Scientist: What surface does this 69-residue minibinder cover on its target, a sulfurtransferase from Acetobacteraceae?

Target sequence: MGLPKWRAESRKLESGPAELKPTGSFPTNFQAAMVRNRADIEQNLNTKGEIVVDARSNARFTGEAAEPRQGMRSGHVPGAISLPFSDLLRSNQTMHDPATLLTLFEARGVGASAKPVTMCGSGVTGAVLTLGLARAGLPIGALYDGSWAEWGGATDTPIERTA

Starting binder sequence: DEDDDDPLSPEELKAFKKKLKAKFEEAEGDEDPDEAKAYPAIFNIVVEFQENGDPNRRFRQVLRFFLAQ

Colleague: Its second and third helices lie across a largely nonpolar patch that includes the target's M34, F85, M95, V128, L131 and I140, bordered by the target's R60, R69 and R135. Nothing here is measured; every structure and outcome is a prediction.

Scientist: Each trial alters the parent sequence, meaning the best design so far. The first makes A to V at position 27, A to L at 38, Q to V at 61 and F to N at 65. Is this variant worse at binding?

Colleague: Yes, it is predicted to be far worse, with no reliable placement on the target. The binder's F65 rests against the target's M34 and V35, where a polar asparagine may fit poorly, but any of the changes could contribute. The parent sequence stays.

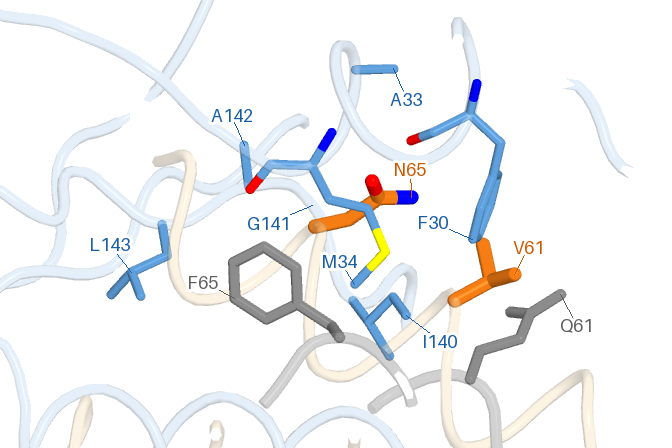
F to N at 65 and Q to V at 61, overlaid on the parent complex near target F30, M34 and I140, with old side chains gray, new ones orange and target residues blue. Here and below, any dashes link polar atoms that lie close in one sampled model; the text counts only contacts that most of the models share.

Scientist: With I to L at position 45, does it still hold on as well?

Colleague: Yes, and far better, by prediction. Either side chain, in the second helix, meets the target's M95 and L131. But the binder resettles, bringing its I42 against target L131 and its F65 against target F30. Leucine branches farther from the backbone, which may allow a snugger fit. This becomes the parent sequence.

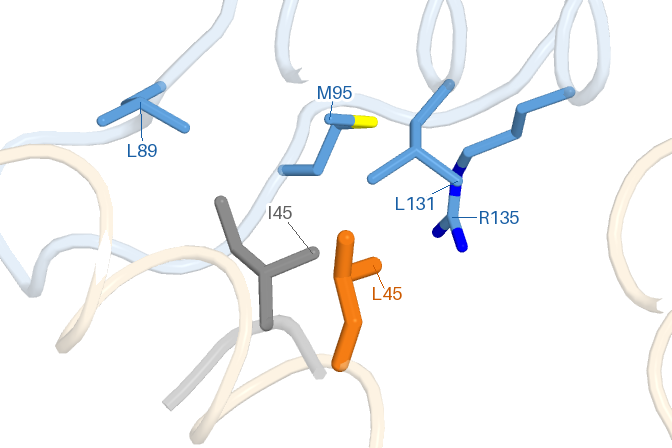
I to L at 45, beside target M95 and L131.

Scientist: Do D to E at position 4, D to E at 32, E to K at 35 and F to Q at 66 compromise recognition?

Colleague: Yes, predicted recognition is severely compromised, and no dependable complex emerges. In the parent sequence, which stays, D32 pairs with target R60, E35 hydrogen-bonds to the target's G121, S122 and V124, and F66 covers target V124 and A127. Several contacts are at risk together.

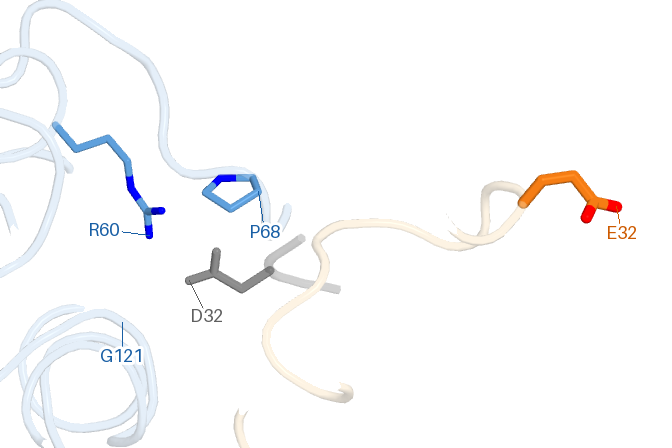
D to E at 32, overlaid on the parent complex near target R60 and P68.

Scientist: Estimate whether E to K at position 35 alone improves, impairs or maintains binding.

Colleague: It likely impairs predicted binding, so it is dropped. Glutamate can accept hydrogen bonds from the target's backbone amides and its S122 hydroxyl. Lysine cannot, which probably explains the loss; it merely lies against target G123.

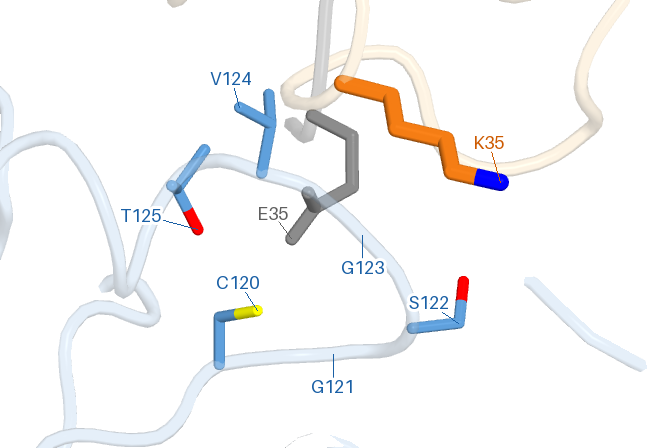
E to K at 35, beside the target stretch from C120 to T125.

Scientist: I'm planning V to L at position 47 and F to M at 59. What happens?

Colleague: Predicted binding increases, and both are carried forward. The binder's L47 reaches target K5 and E9, where valine had no lasting contact. Its M59, in the third helix, gives up target L131 but keeps A134 and R135. The binder's E51 also gains a salt bridge to target K5. Neither change can take sole credit.

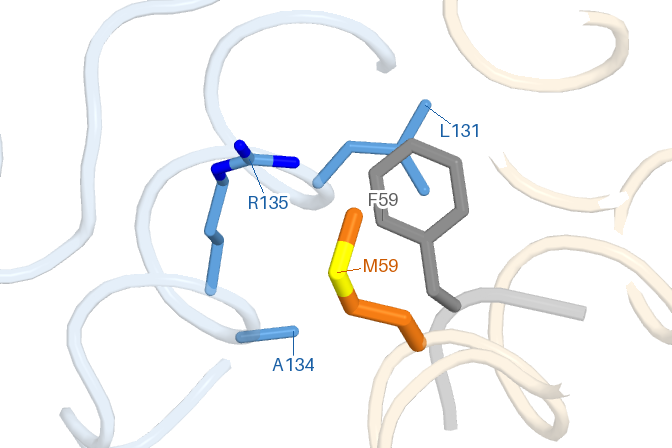
F to M at 59, near target L131, A134 and R135.

Scientist: Which direction does affinity move with R to D at position 58?

Colleague: Sharply downward in the prediction, so arginine stays. Both residues touch the target's A134 and I140, but the binder shifts and its E35 loses target C120 and G121. In the starting design, the arginine also hydrogen-bonds to the backbone of target G137. A short, negative aspartate may be unsuited to backbone carbonyls there.

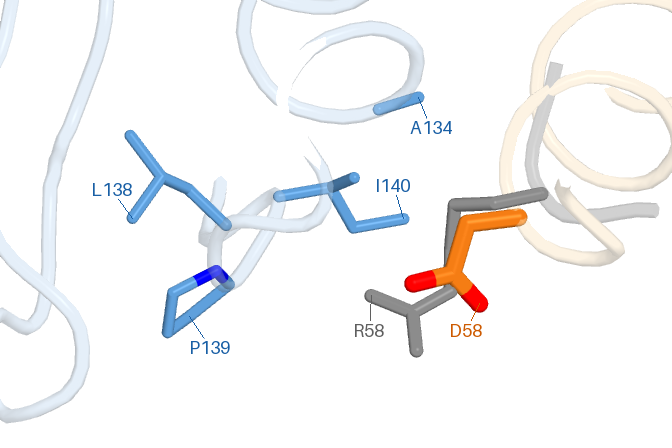
R to D at 58, near target A134 and I140.

Scientist: Is the variant with E to M at position 31 worse at binding?

Colleague: Yes, far worse as modelled, and it is discarded. This loop glutamate only grazes the target's P68 and R69, and methionine finds no partner. The binder moves, and its D30 loses a salt bridge to target R69. Negative charge may help here, though such light contact hardly explains so large a drop.

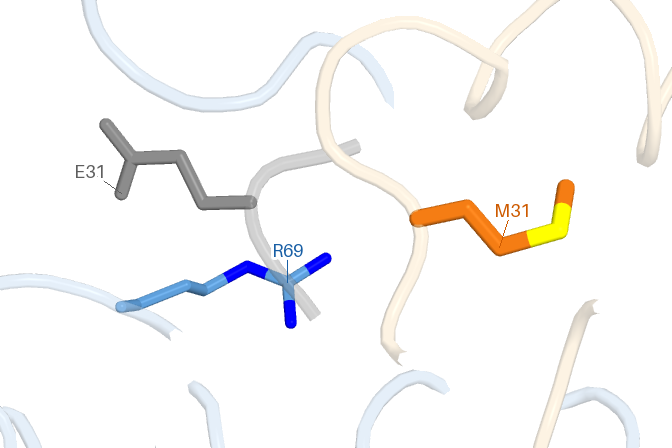
E to M at 31 near target R69, with the old binder overlaid on the new placement.

Scientist: With D to L at position 30, E to K at 31, E to R at 48 and M to I at 59, does it hold on as well?

Colleague: No, it is expected to hold on far less well, and has no trustworthy placement. The binder's D30 and E48 normally pair with target R69 and R135. Removing both acids and putting positive charges near those arginines plausibly causes repulsion. The parent sequence stands.

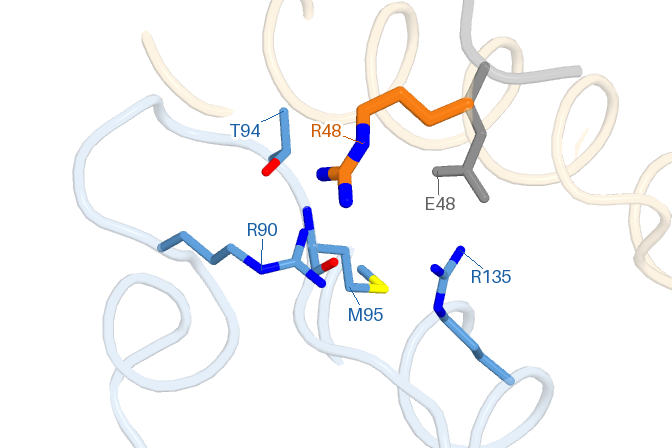
E to R at 48, overlaid on the parent complex near target R135.

Scientist: Does A to D at position 41 compromise recognition?

Colleague: Yes, heavily, according to the prediction. Alanine sits against the target's L89. Aspartate does too, but a charge against leucine is probably costly to shield from water. The binder shifts, its K21 and F24 leaving target S10 and W6. Alanine stays.

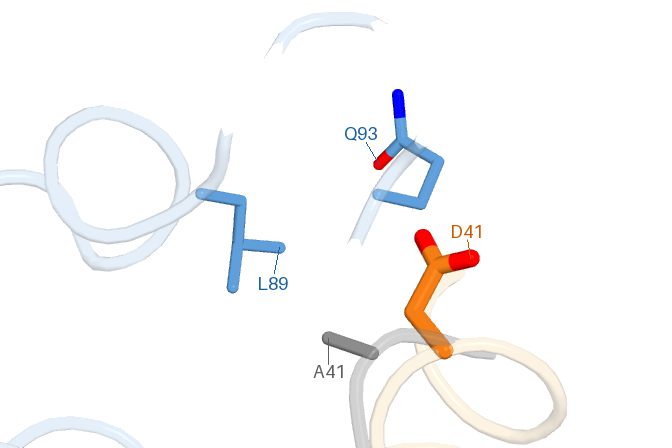
A to D at 41, beside target L89 and Q93.

Scientist: What is your estimate for F to M at position 65 with A to V at 68?

Colleague: They likely impair binding, by a large predicted margin, and are not kept. The binder's M65 retains target F30 and M34 but loses V35, while position 68 has no steady partner either way. The binder moves and its D30 separates from target R69. The contacts don't reveal which change matters.

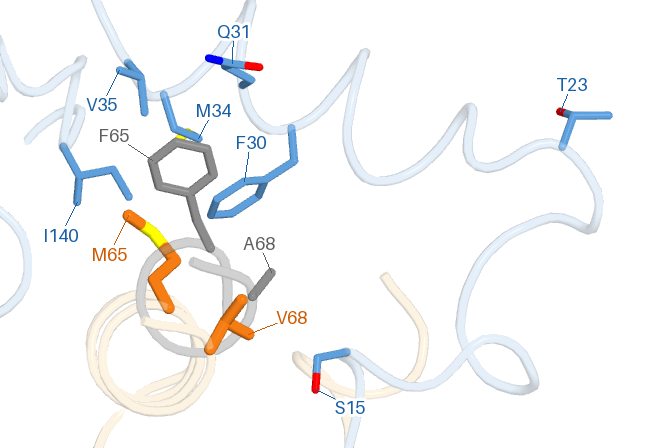
F to M at 65 and A to V at 68, near target F30, M34 and V35.

Scientist: Suppose I introduce A to L at position 38 and M to Q at 59. What happens?

Colleague: Computed binding decreases steeply, leaving no credible complex. The binder's A38 tucks against target V124 and T125, where leucine may not fit; it also appears in the first trial's poor variant. But glutamine puts a polar group by target A134, so crowding is only a suspicion. Neither change is kept.

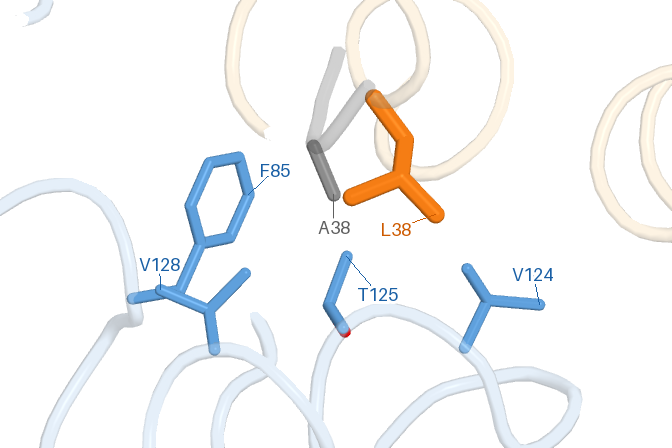
A to L at 38, near target F85, V124 and T125.

Scientist: Which way does affinity go with E to I at position 2 and R to M at 58?

Colleague: Far downward, as predicted, so the parent sequence remains. Position 2 stays clear of the target. The binder's M58 still meets target A134 and I140, yet its E35 again loses target C120 and G121. Together with the aspartate result, this suggests that arginine offers more than nonpolar contact.

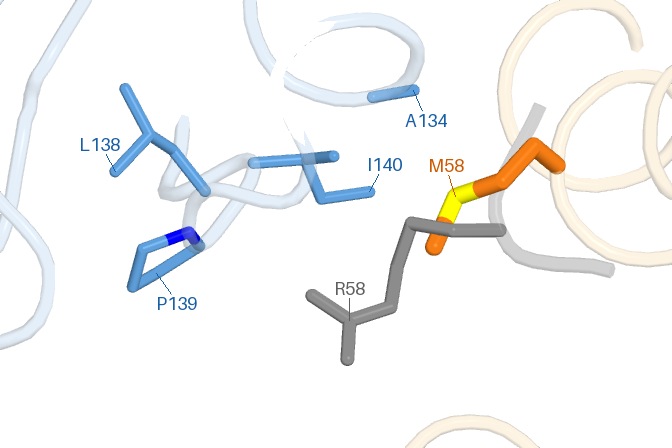
R to M at 58, near target A134 and I140.

Scientist: Take D to Y at position 3, P to Q at 40, F to M at 65 and F to I at 66. Is that variant worse?

Colleague: No, it is predicted to be better, and becomes the parent sequence. The binder's Y3 finds target P27, position 40 trades target W6 for Q93, M65 keeps only target M34, and I66 adds target L131 to A127. The binder shifts, giving up salt bridges to target R60 and R69 while gaining contact with target F85 and L89. Nonpolar contact may compensate, but no change is isolated. Evidently methionine at 65 is acceptable in this company.

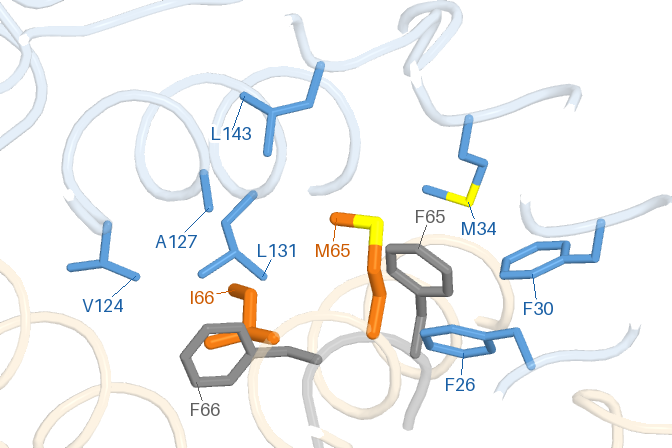
F to M at 65 and F to I at 66, near target M34, A127 and L131.

Scientist: With K to R at position 14, A to K at 38, N to G at 44 and M to Q at 65, does it hold on as well?

Colleague: No, its modelled hold is far weaker, and the changes are dropped. The binder's K38 makes a hydrogen bond to target T125, but its E35 loses one to target V124, perhaps through crowding. Glycine removes the binder's N44 bond to the backbone of target Q93, and glutamine at 65 scarcely reaches target M34.

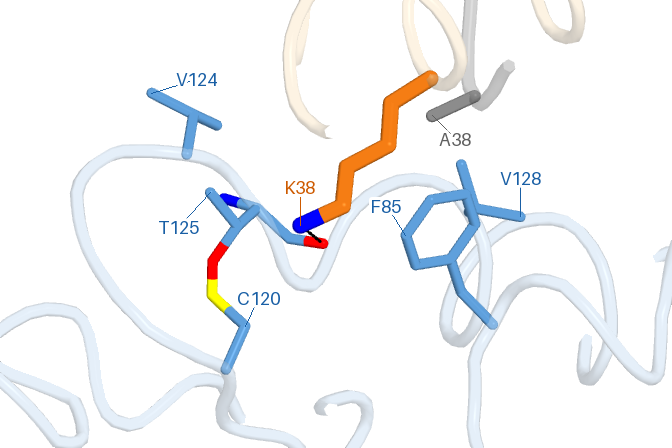
A to K at 38, near target F85, T125 and V128.

Scientist: Do K to R at position 21, E to Q at 25, N to S at 44 and E to Q at 48 compromise recognition?

Colleague: Yes, predicted recognition suffers, so the parent sequence stays. Positions 21 and 25 lose touch with target W6. Serine at 44 loses the hydrogen bond to target Q93, and neutral glutamine at 48 cannot form the salt bridge to target R135. These conservative changes may add up.

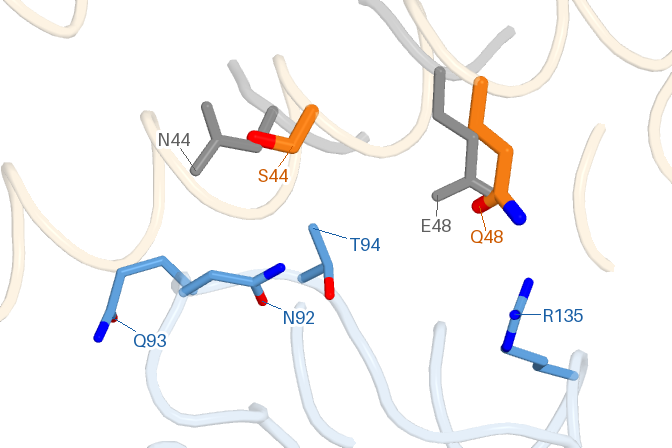
N to S at 44 and E to Q at 48, near target Q93 and R135.

Scientist: Would K to T at position 21 with Y to F at 39 improve, impair or maintain binding?

Colleague: They likely maintain predicted binding, and the parent sequence is retained. Threonine loses the target's W6, while phenylalanine meets the target's V124 as tyrosine does. The lysine contact and tyrosine hydroxyl both seem dispensable.

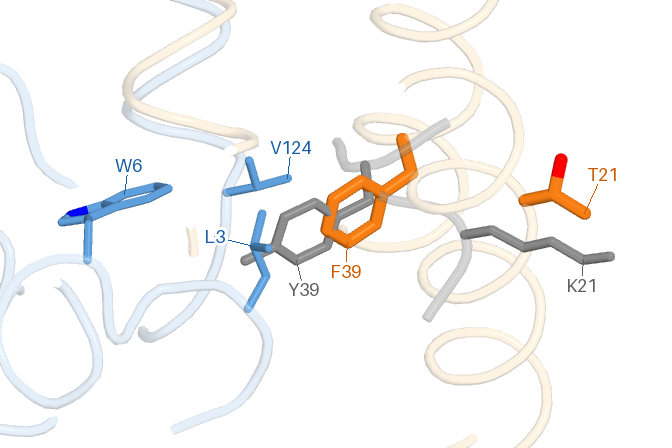
K to T at 21 and Y to F at 39, near target W6 and V124.

Scientist: What happens if I introduce F to Y at position 43?

Colleague: Binding is expected to stay about the same, so phenylalanine remains. The binder shifts, but neither ring makes lasting contact with the target, so the added hydroxyl probably has little to affect.

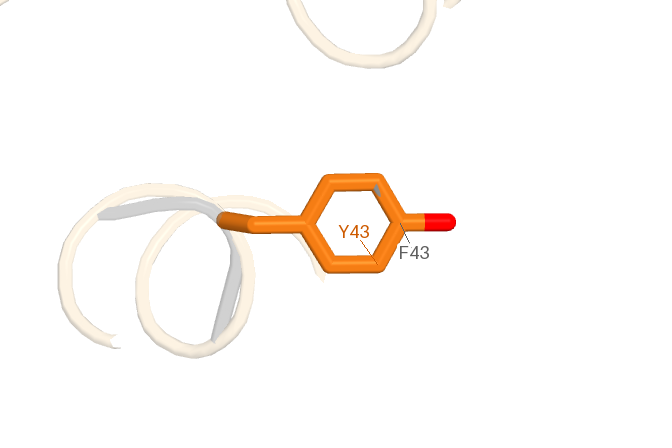
F to Y at 43, with the old binder overlaid on the new placement and no target residue close enough to draw.

Scientist: And where does affinity move with M to I at position 59 and M to F at 65?

Colleague: Essentially nowhere, by prediction, and the parent sequence stands. Isoleucine keeps the target's A134 and R135. Phenylalanine reaches beyond the target's M34 to W6, F30, V35 and L143, yet the wider contact brings no net gain for the pair.

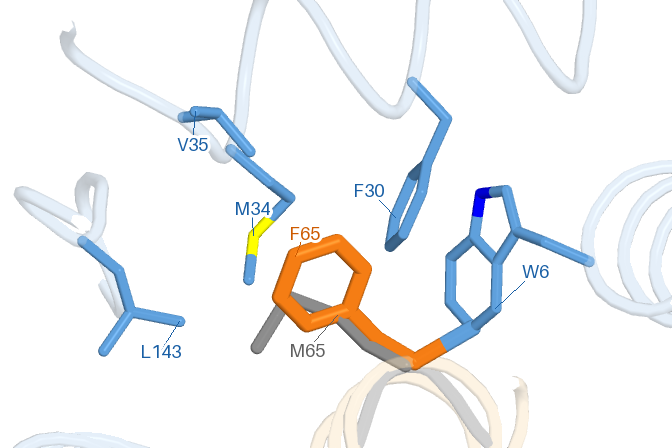
M to F at 65 near target F30, M34 and V35, with the old binder overlaid on the new placement.

Scientist: Which design is best overall?

Colleague: The one from the thirteenth trial, predicted to bind far better than the start, with a confidently modelled interface.

Its sequence is: DEYDDDPLSPEELKAFKKKLKAKFEEAEGDEDPDEAKAYQAIFNLVLEFQENGDPNRRMRQVLRMILAQ

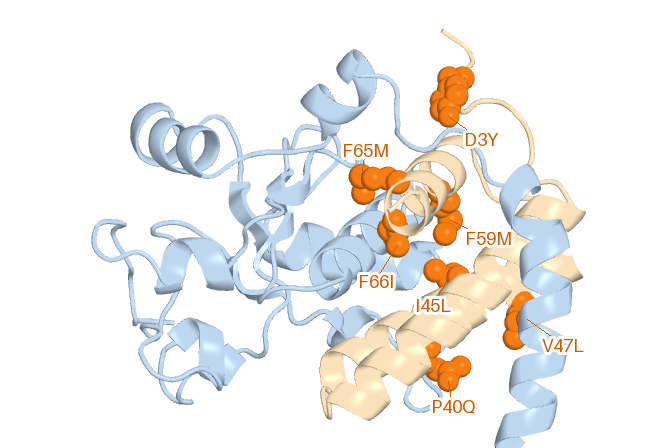
The final complex, with the target pale blue, the binder pale orange and side chains that differ from the start as orange spheres.

Scientist: So what does this target want from a binder?

Colleague: The predictions favor a nonpolar core around the target's L131, made by the binder's I42, L45, V62, L63 and I66, with leucine at 45 the clearest single gain. They favor alanine at 41 against target L89, and probably a small residue at 38. Methionine or isoleucine appears to suit position 59, and methionine or phenylalanine position 65, depending on the other changes present.

Around that core, they favor the binder's E35 and R58 for hydrogen bonds to the target's backbone and, less certainly, its N44 by target Q93 and E48 opposite target R135. They argue against reversing the charge at 35 or 58, adding charge at 41, or replacing the glutamate at 31 with methionine, and more tentatively against bulk at 38 and polar side chains at 65.